Designing a nanobody against a rhodanese domain-containing protein

The target, a rhodanese domain-containing protein from unclassified Gammaproteobacteria: MLKTLMFVPMFCMAFSAFAETKAPEFIDGTKRVTAEEVVELATNTPDLIIIDARKTSDRESAGWIEGSVGLPDYDTDAESLARHVPSKATPVLFYCNGVKCGRSVKSSKIAIESGYKNIYWFRGGWEEWTEKGMPETH

The starting nanobody, numbered sequentially along its chain: EVQLVESGGGLVQPGGSLRLSCVGSGRTSRNLIGGWYRQAPGQEPEFLARITVLGTTAYADSVKGRFTISRDLAKSTVYLQMDYLKPEDTAVYYCNAYDGLSSDPAWGQGTQVTVSS

None of these binders has been made or assayed; all structures and binding effects are predictions.

1. What happens if the binder takes L to M at position 54, Y to D at position 98 and S to D at position 103? In the starting design, our first reference, L54 rests on target E66, Y98 lies against target V69 and H84, and S103 grazes target G70 and H84. Computed binding goes down sharply, and no reliable pose emerges. A carboxylate beside the nonpolar V69 is a plausible cause, though any of the three substitutions could contribute.

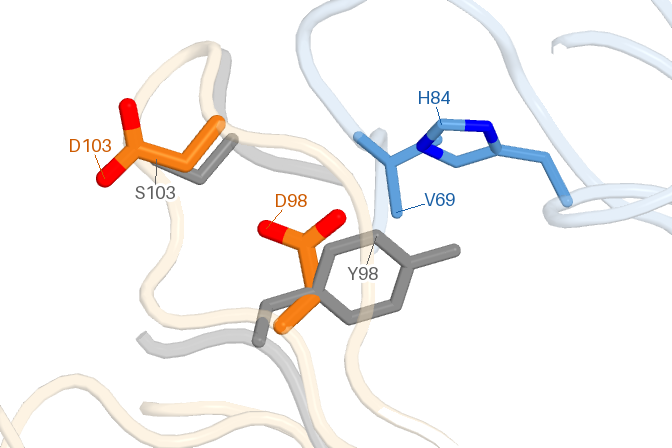
Y to D at position 98 and S to D at position 103, with old side chains gray, new ones orange, and target V69 and H84 blue. Dashes in these pictures mark polar contacts in a single prediction; the text goes by what most predictions agree on, which may be fewer bonds.

2. What about Y to W at position 98, with I to V at position 33 and S to D at position 102? While Y98 meets target V69 and H84, I33 only brushes target G67, S68 and V69, and S102 skims target G70. Again computed binding falls steeply, leaving the binder's placement uncertain. Tryptophan may be too bulky here, but its effect is not isolated.

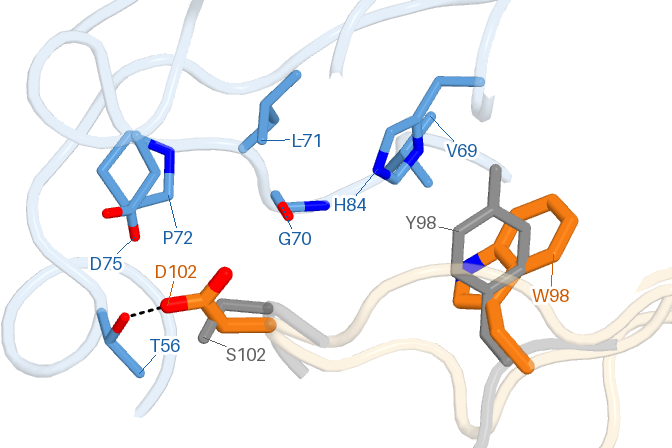
Y to W at position 98 and S to D at position 102, with target residues including V69, G70 and H84.

3. How does Y to L at position 98 fare alone, replacing the ring that lies on target V69 and H84? Computed binding holds about level, so the reference stays. Leucine keeps the V69 contact and gives up H84, suggesting that a nonpolar side chain can serve here without being aromatic.

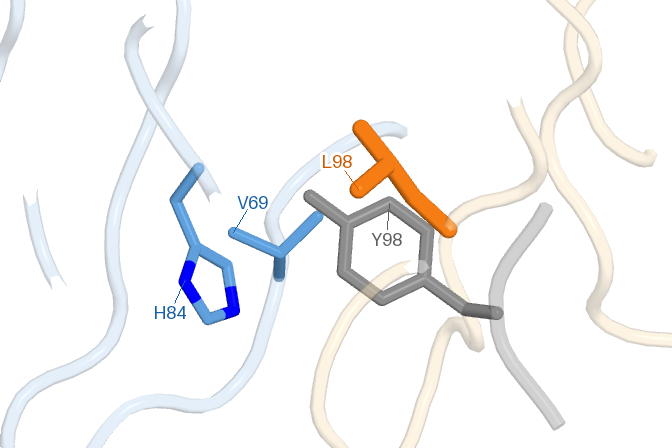
Y to L at position 98, beside target V69 and H84.

4. Binder R50 hydrogen-bonds to the backbone of target P46 and L48, and binder L54 touches target E66. What follows from R to M at position 50 with L to N at position 54? Computed binding goes far down, with no dependable pose. Methionine's side chain cannot donate those hydrogen bonds, a likely cost, although the substitution at 54 may share the blame.

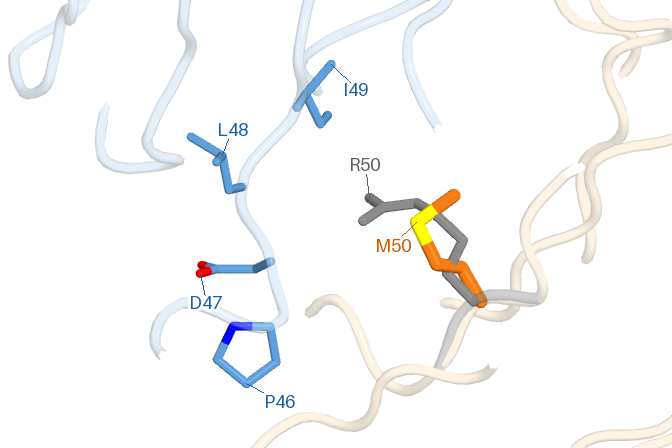
R to M at position 50, overlaid on the reference pose near target P46, D47, L48 and I49.

5. Where do I to Y at position 33 and D to Y at position 104 take us? I33 lightly touches target G67, S68 and V69, while D104 forms a salt bridge with target R83. The result is a large drop in computed binding and no trustworthy complex. The new rings may crowd the interface, and the missing charge may also matter.

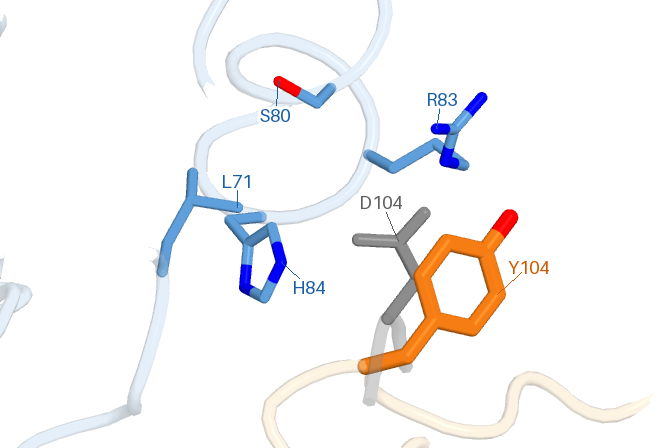
D to Y at position 104, among target L71, S80, R83 and H84.

6. Binder S29, in CDR1, has no lasting contact with the target. What does S to L at position 29 do? Computed binding goes up, and this variant becomes the reference. Leucine makes no lasting contact either, and binder N31 leaves target W64, so the contacts do not explain the gain.

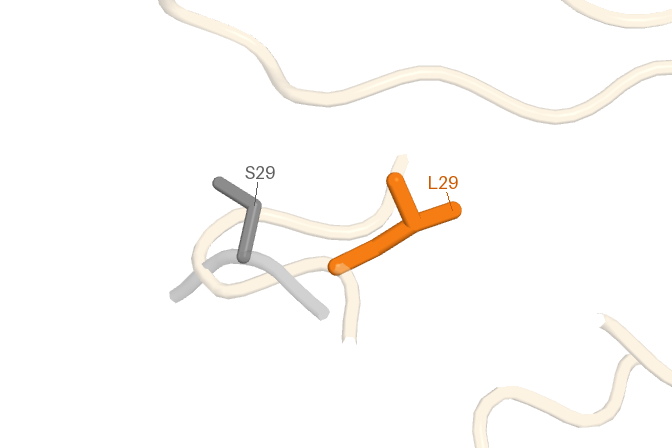
S to L at position 29, with no target residue near enough to draw.

7. In this reference, binder L101 lies against target E60 and W64, while binder S103 touches target L71 and hydrogen-bonds through its backbone to target H84. What comes of L to P at position 101 and S to P at position 103? Computed binding goes down. Binder P103 keeps the bond to H84, and binder Y98 and D104 gain their own, but P101 loses touch with the target and binder G100 loses its backbone bond to target R59. The prolines probably constrain CDR3 in a less suitable shape.

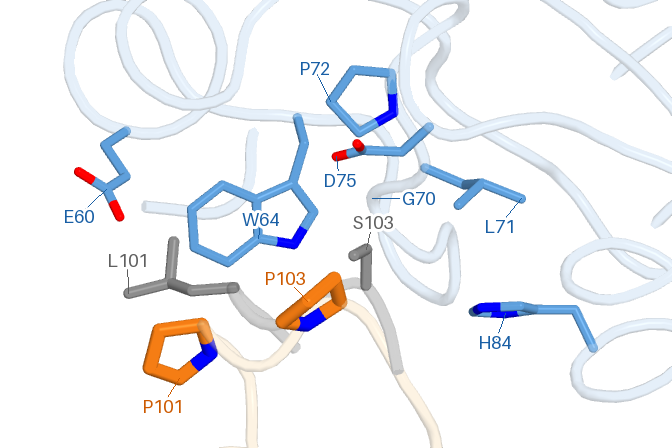
L to P at position 101 and S to P at position 103, with target residues including E60, W64, L71 and H84.

8. What if we combine L to M at position 54, Y to F at position 59 and S to T at position 102? L54 sits on target E66, while Y59 and S102 just reach target P46 and G70, respectively. Down goes computed binding. All three positions keep their contacts, but binder L101 slips off target E60, perhaps reflecting a loop shift that cannot be assigned to one substitution.

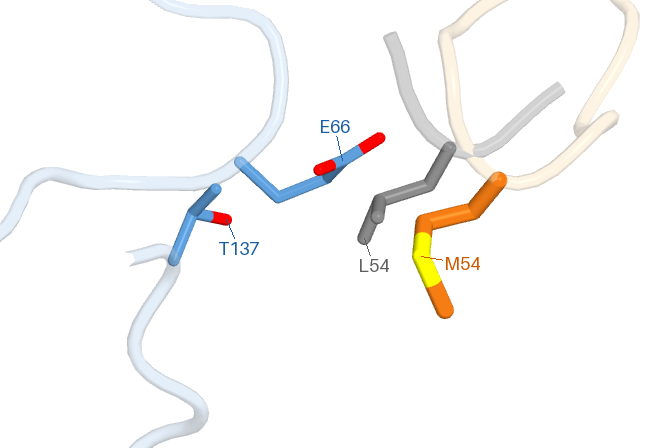
L to M at position 54, near target E66 and T137.

9. Binder P105 nestles against target R83 and H84. What is the effect of P to N at position 105? Computed binding drops a long way, and the binder cannot be placed reliably. This substitution acts alone, so the site seems to suit a compact nonpolar residue better than a polar amide.

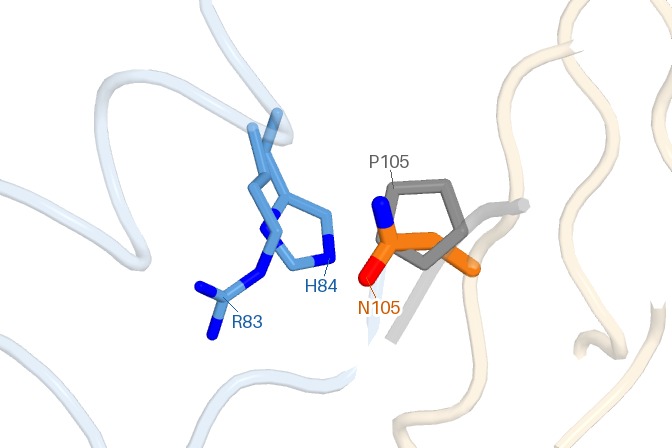
P to N at position 105, beside target R83 and H84.

10. What about Y to L at position 98, G to V at position 100 and P to A at position 105? Y98 currently contacts target V69, the backbone of G100 bonds to target R59, and P105 meets target R83 and H84. Computed binding goes up greatly, giving a new reference. Binder L98 touches both V69 and H84, and V100 and A105 keep their predecessors' contacts. Binder L101 leaves target E60, and the salt bridge from binder D104 to R83 disappears, so it is apparently dispensable here. The three nonpolar residues may seat the loop better together; leucine alone makes little difference in variant 3.

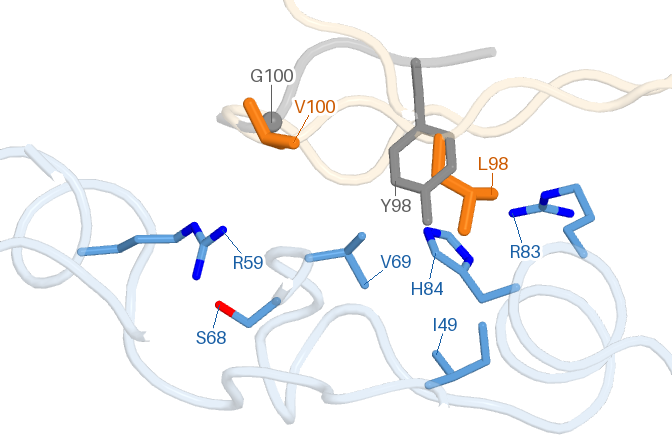
Y to L at position 98 and G to V at position 100, with target residues including R59, V69 and H84.

11. How does the binder respond to L to Y at position 32 and D to S at position 99? L32 has no persistent target contact, and D99 only skims target V69 and G70. Computed binding rises, and both substitutions enter the reference. The contacts are unchanged and leave the gain unexplained, though removing a charge from a partly buried spot might help.

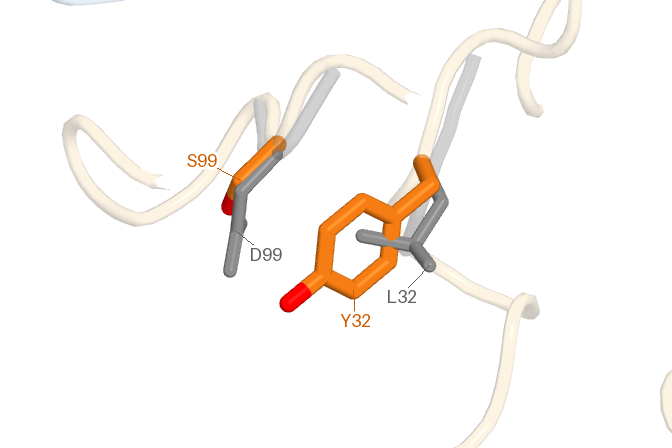
L to Y at position 32 and D to S at position 99, with no target residue close enough to show.

12. Neither T28 nor R30 of the binder holds a target contact. What do T to S at position 28 and R to K at position 30 bring? Computed binding stays about the same, and the reference stands. Both substitutions are conservative, and neither new residue engages the target.

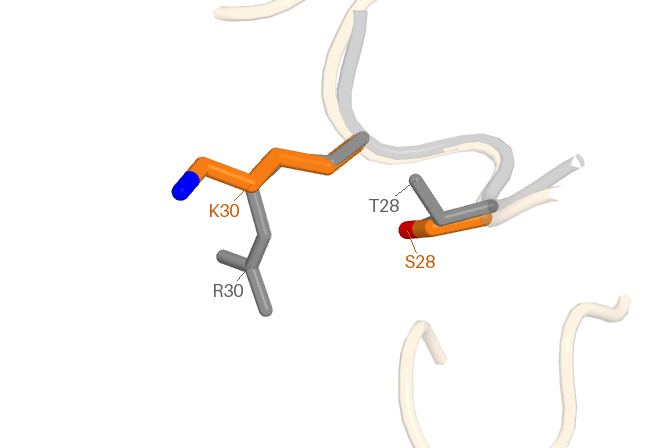
T to S at position 28 and R to K at position 30, with no target residue in drawing range.

13. What happens with R to E at position 50, L to H at position 98 and A to Q at position 105? R50 bonds to the backbone of target P46 and L48 and leans on target D47; L98 covers target V69 and H84; A105 meets target R83 and H84. Computed binding plunges, without a credible pose. Glutamate cannot donate hydrogen bonds to backbone carbonyls, and two nonpolar residues turn polar, so several losses may add up.

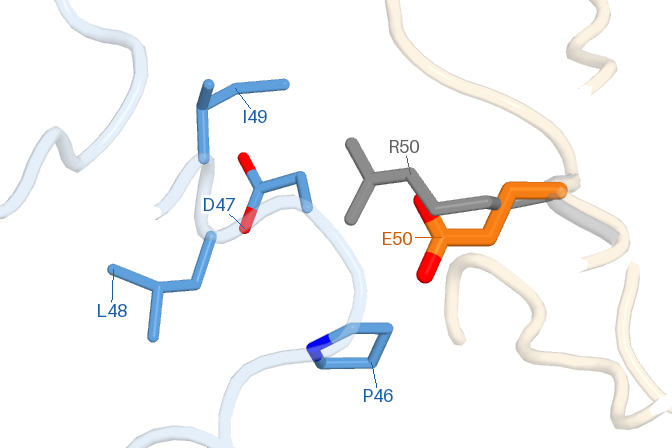
R to E at position 50, overlaid on the reference pose beside target P46, D47, L48 and I49.

14. Does T to S at position 28, where threonine has no regular target partner, matter on its own? Computed binding is essentially unchanged, and threonine stays. Serine finds no partner either.

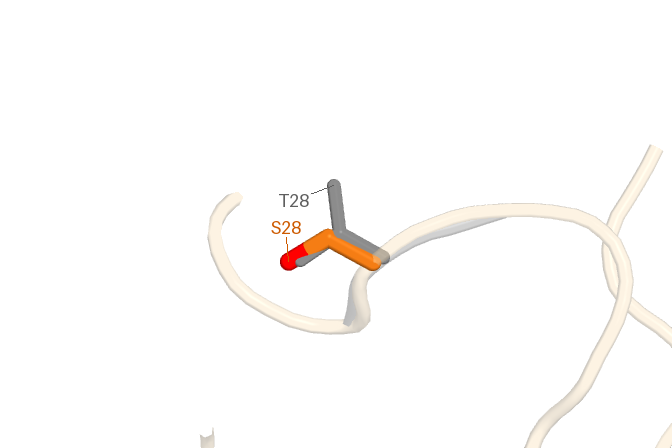
T to S at position 28, with no target residue near enough to appear.

15. And R to K at position 30 alone, where arginine likewise lacks a stable contact? Computed binding hardly moves, so the reference is kept. Lysine stays free of the target, and a new contact between binder V100 and target W64 brings no evident benefit.

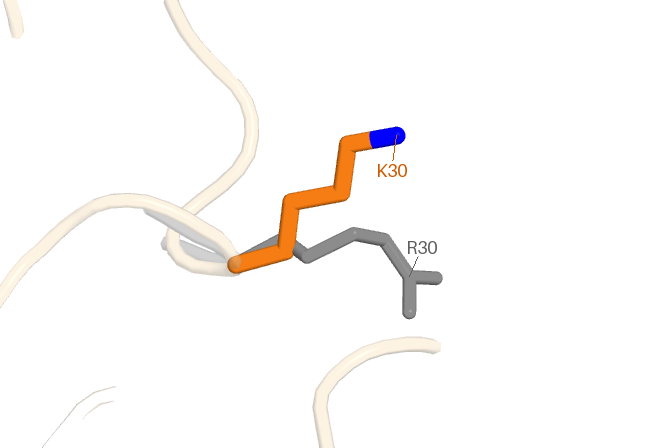
R to K at position 30, with no target residue close enough to draw.

16. Binder L101 rests on target W64. What does L to F at position 101 do? Computed binding remains about level, and leucine is retained. Phenylalanine reaches target E60 as well as W64, binder V100 gains a W64 contact and a backbone bond with target G70, and binder S103 trades its bond to target H84 for one to target D75. Added contacts need not improve predicted binding.

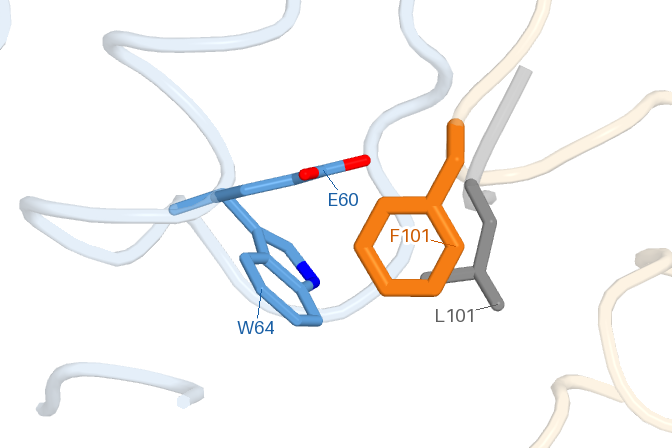
L to F at position 101, against target E60 and W64.

17. What if L to F at position 101 comes with T to D at position 52 and S to M at position 99? L101 touches target W64, T52 grazes target E66, and S99 brushes target V69 and G70. Computed binding goes down heavily, and no convincing pose remains. Since phenylalanine alone is tolerated, suspicion falls on repulsion between binder D52 and target E66, or on crowding by methionine.

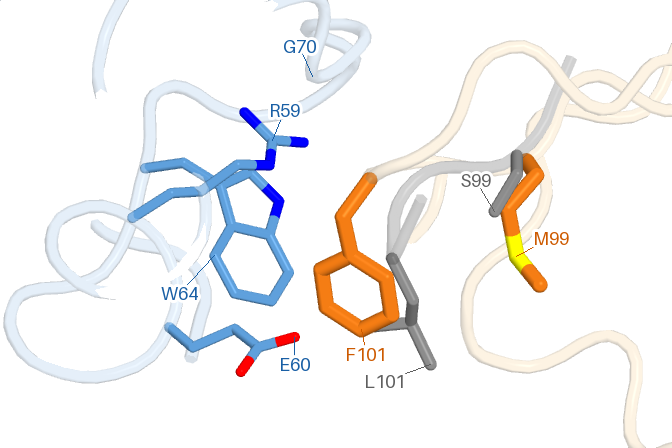
L to F at position 101 and S to M at position 99, with target R59, E60, W64 and G70.

The best design is variant 11, with computed binding far above the start. It carries L29, Y32, L98, S99, V100 and A105.

Its sequence: EVQLVESGGGLVQPGGSLRLSCVGSGRTLRNYIGGWYRQAPGQEPEFLARITVLGTTAYADSVKGRFTISRDLAKSTVYLQMDYLKPEDTAVYYCNALSVLSSDAAWGQGTQVTVSS

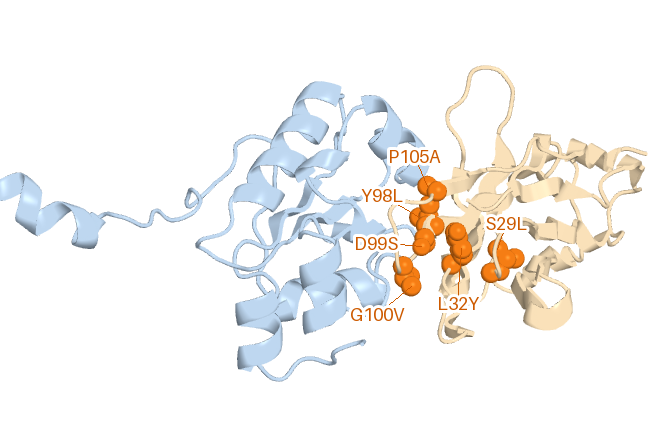
The final complex, with the target pale blue, the binder pale orange and side chains that differ from the start as orange spheres.

What, then, does this target want? In CDR3, the predictions favor nonpolar side chains of modest size: L98 on target V69 and H84, A105 on target R83 and H84, and V100, whose backbone bonds to target R59. Leucine or phenylalanine at 101 covers target W64, and the backbone of binder S103 bonds to target H84.

They also favor keeping binder R50 as a hydrogen-bond donor to the backbone of target P46 and L48. Around it lies a modelled surface that no variant alters: binder F47 and A58 on target P46, binder Y37, P45 and W107 on target P86, and binder E44 on target S87. Binder L29, and Y32 paired with S99, improve computed binding for reasons the contacts do not reveal.

The predictions disfavor asparagine at binder position 105. Less certainly, because these substitutions come in combinations, they argue against replacing R50, prolines at 101 and 103, charged or very bulky residues at 98, tyrosines at 33 and 104, and an acid at 52 facing target E66.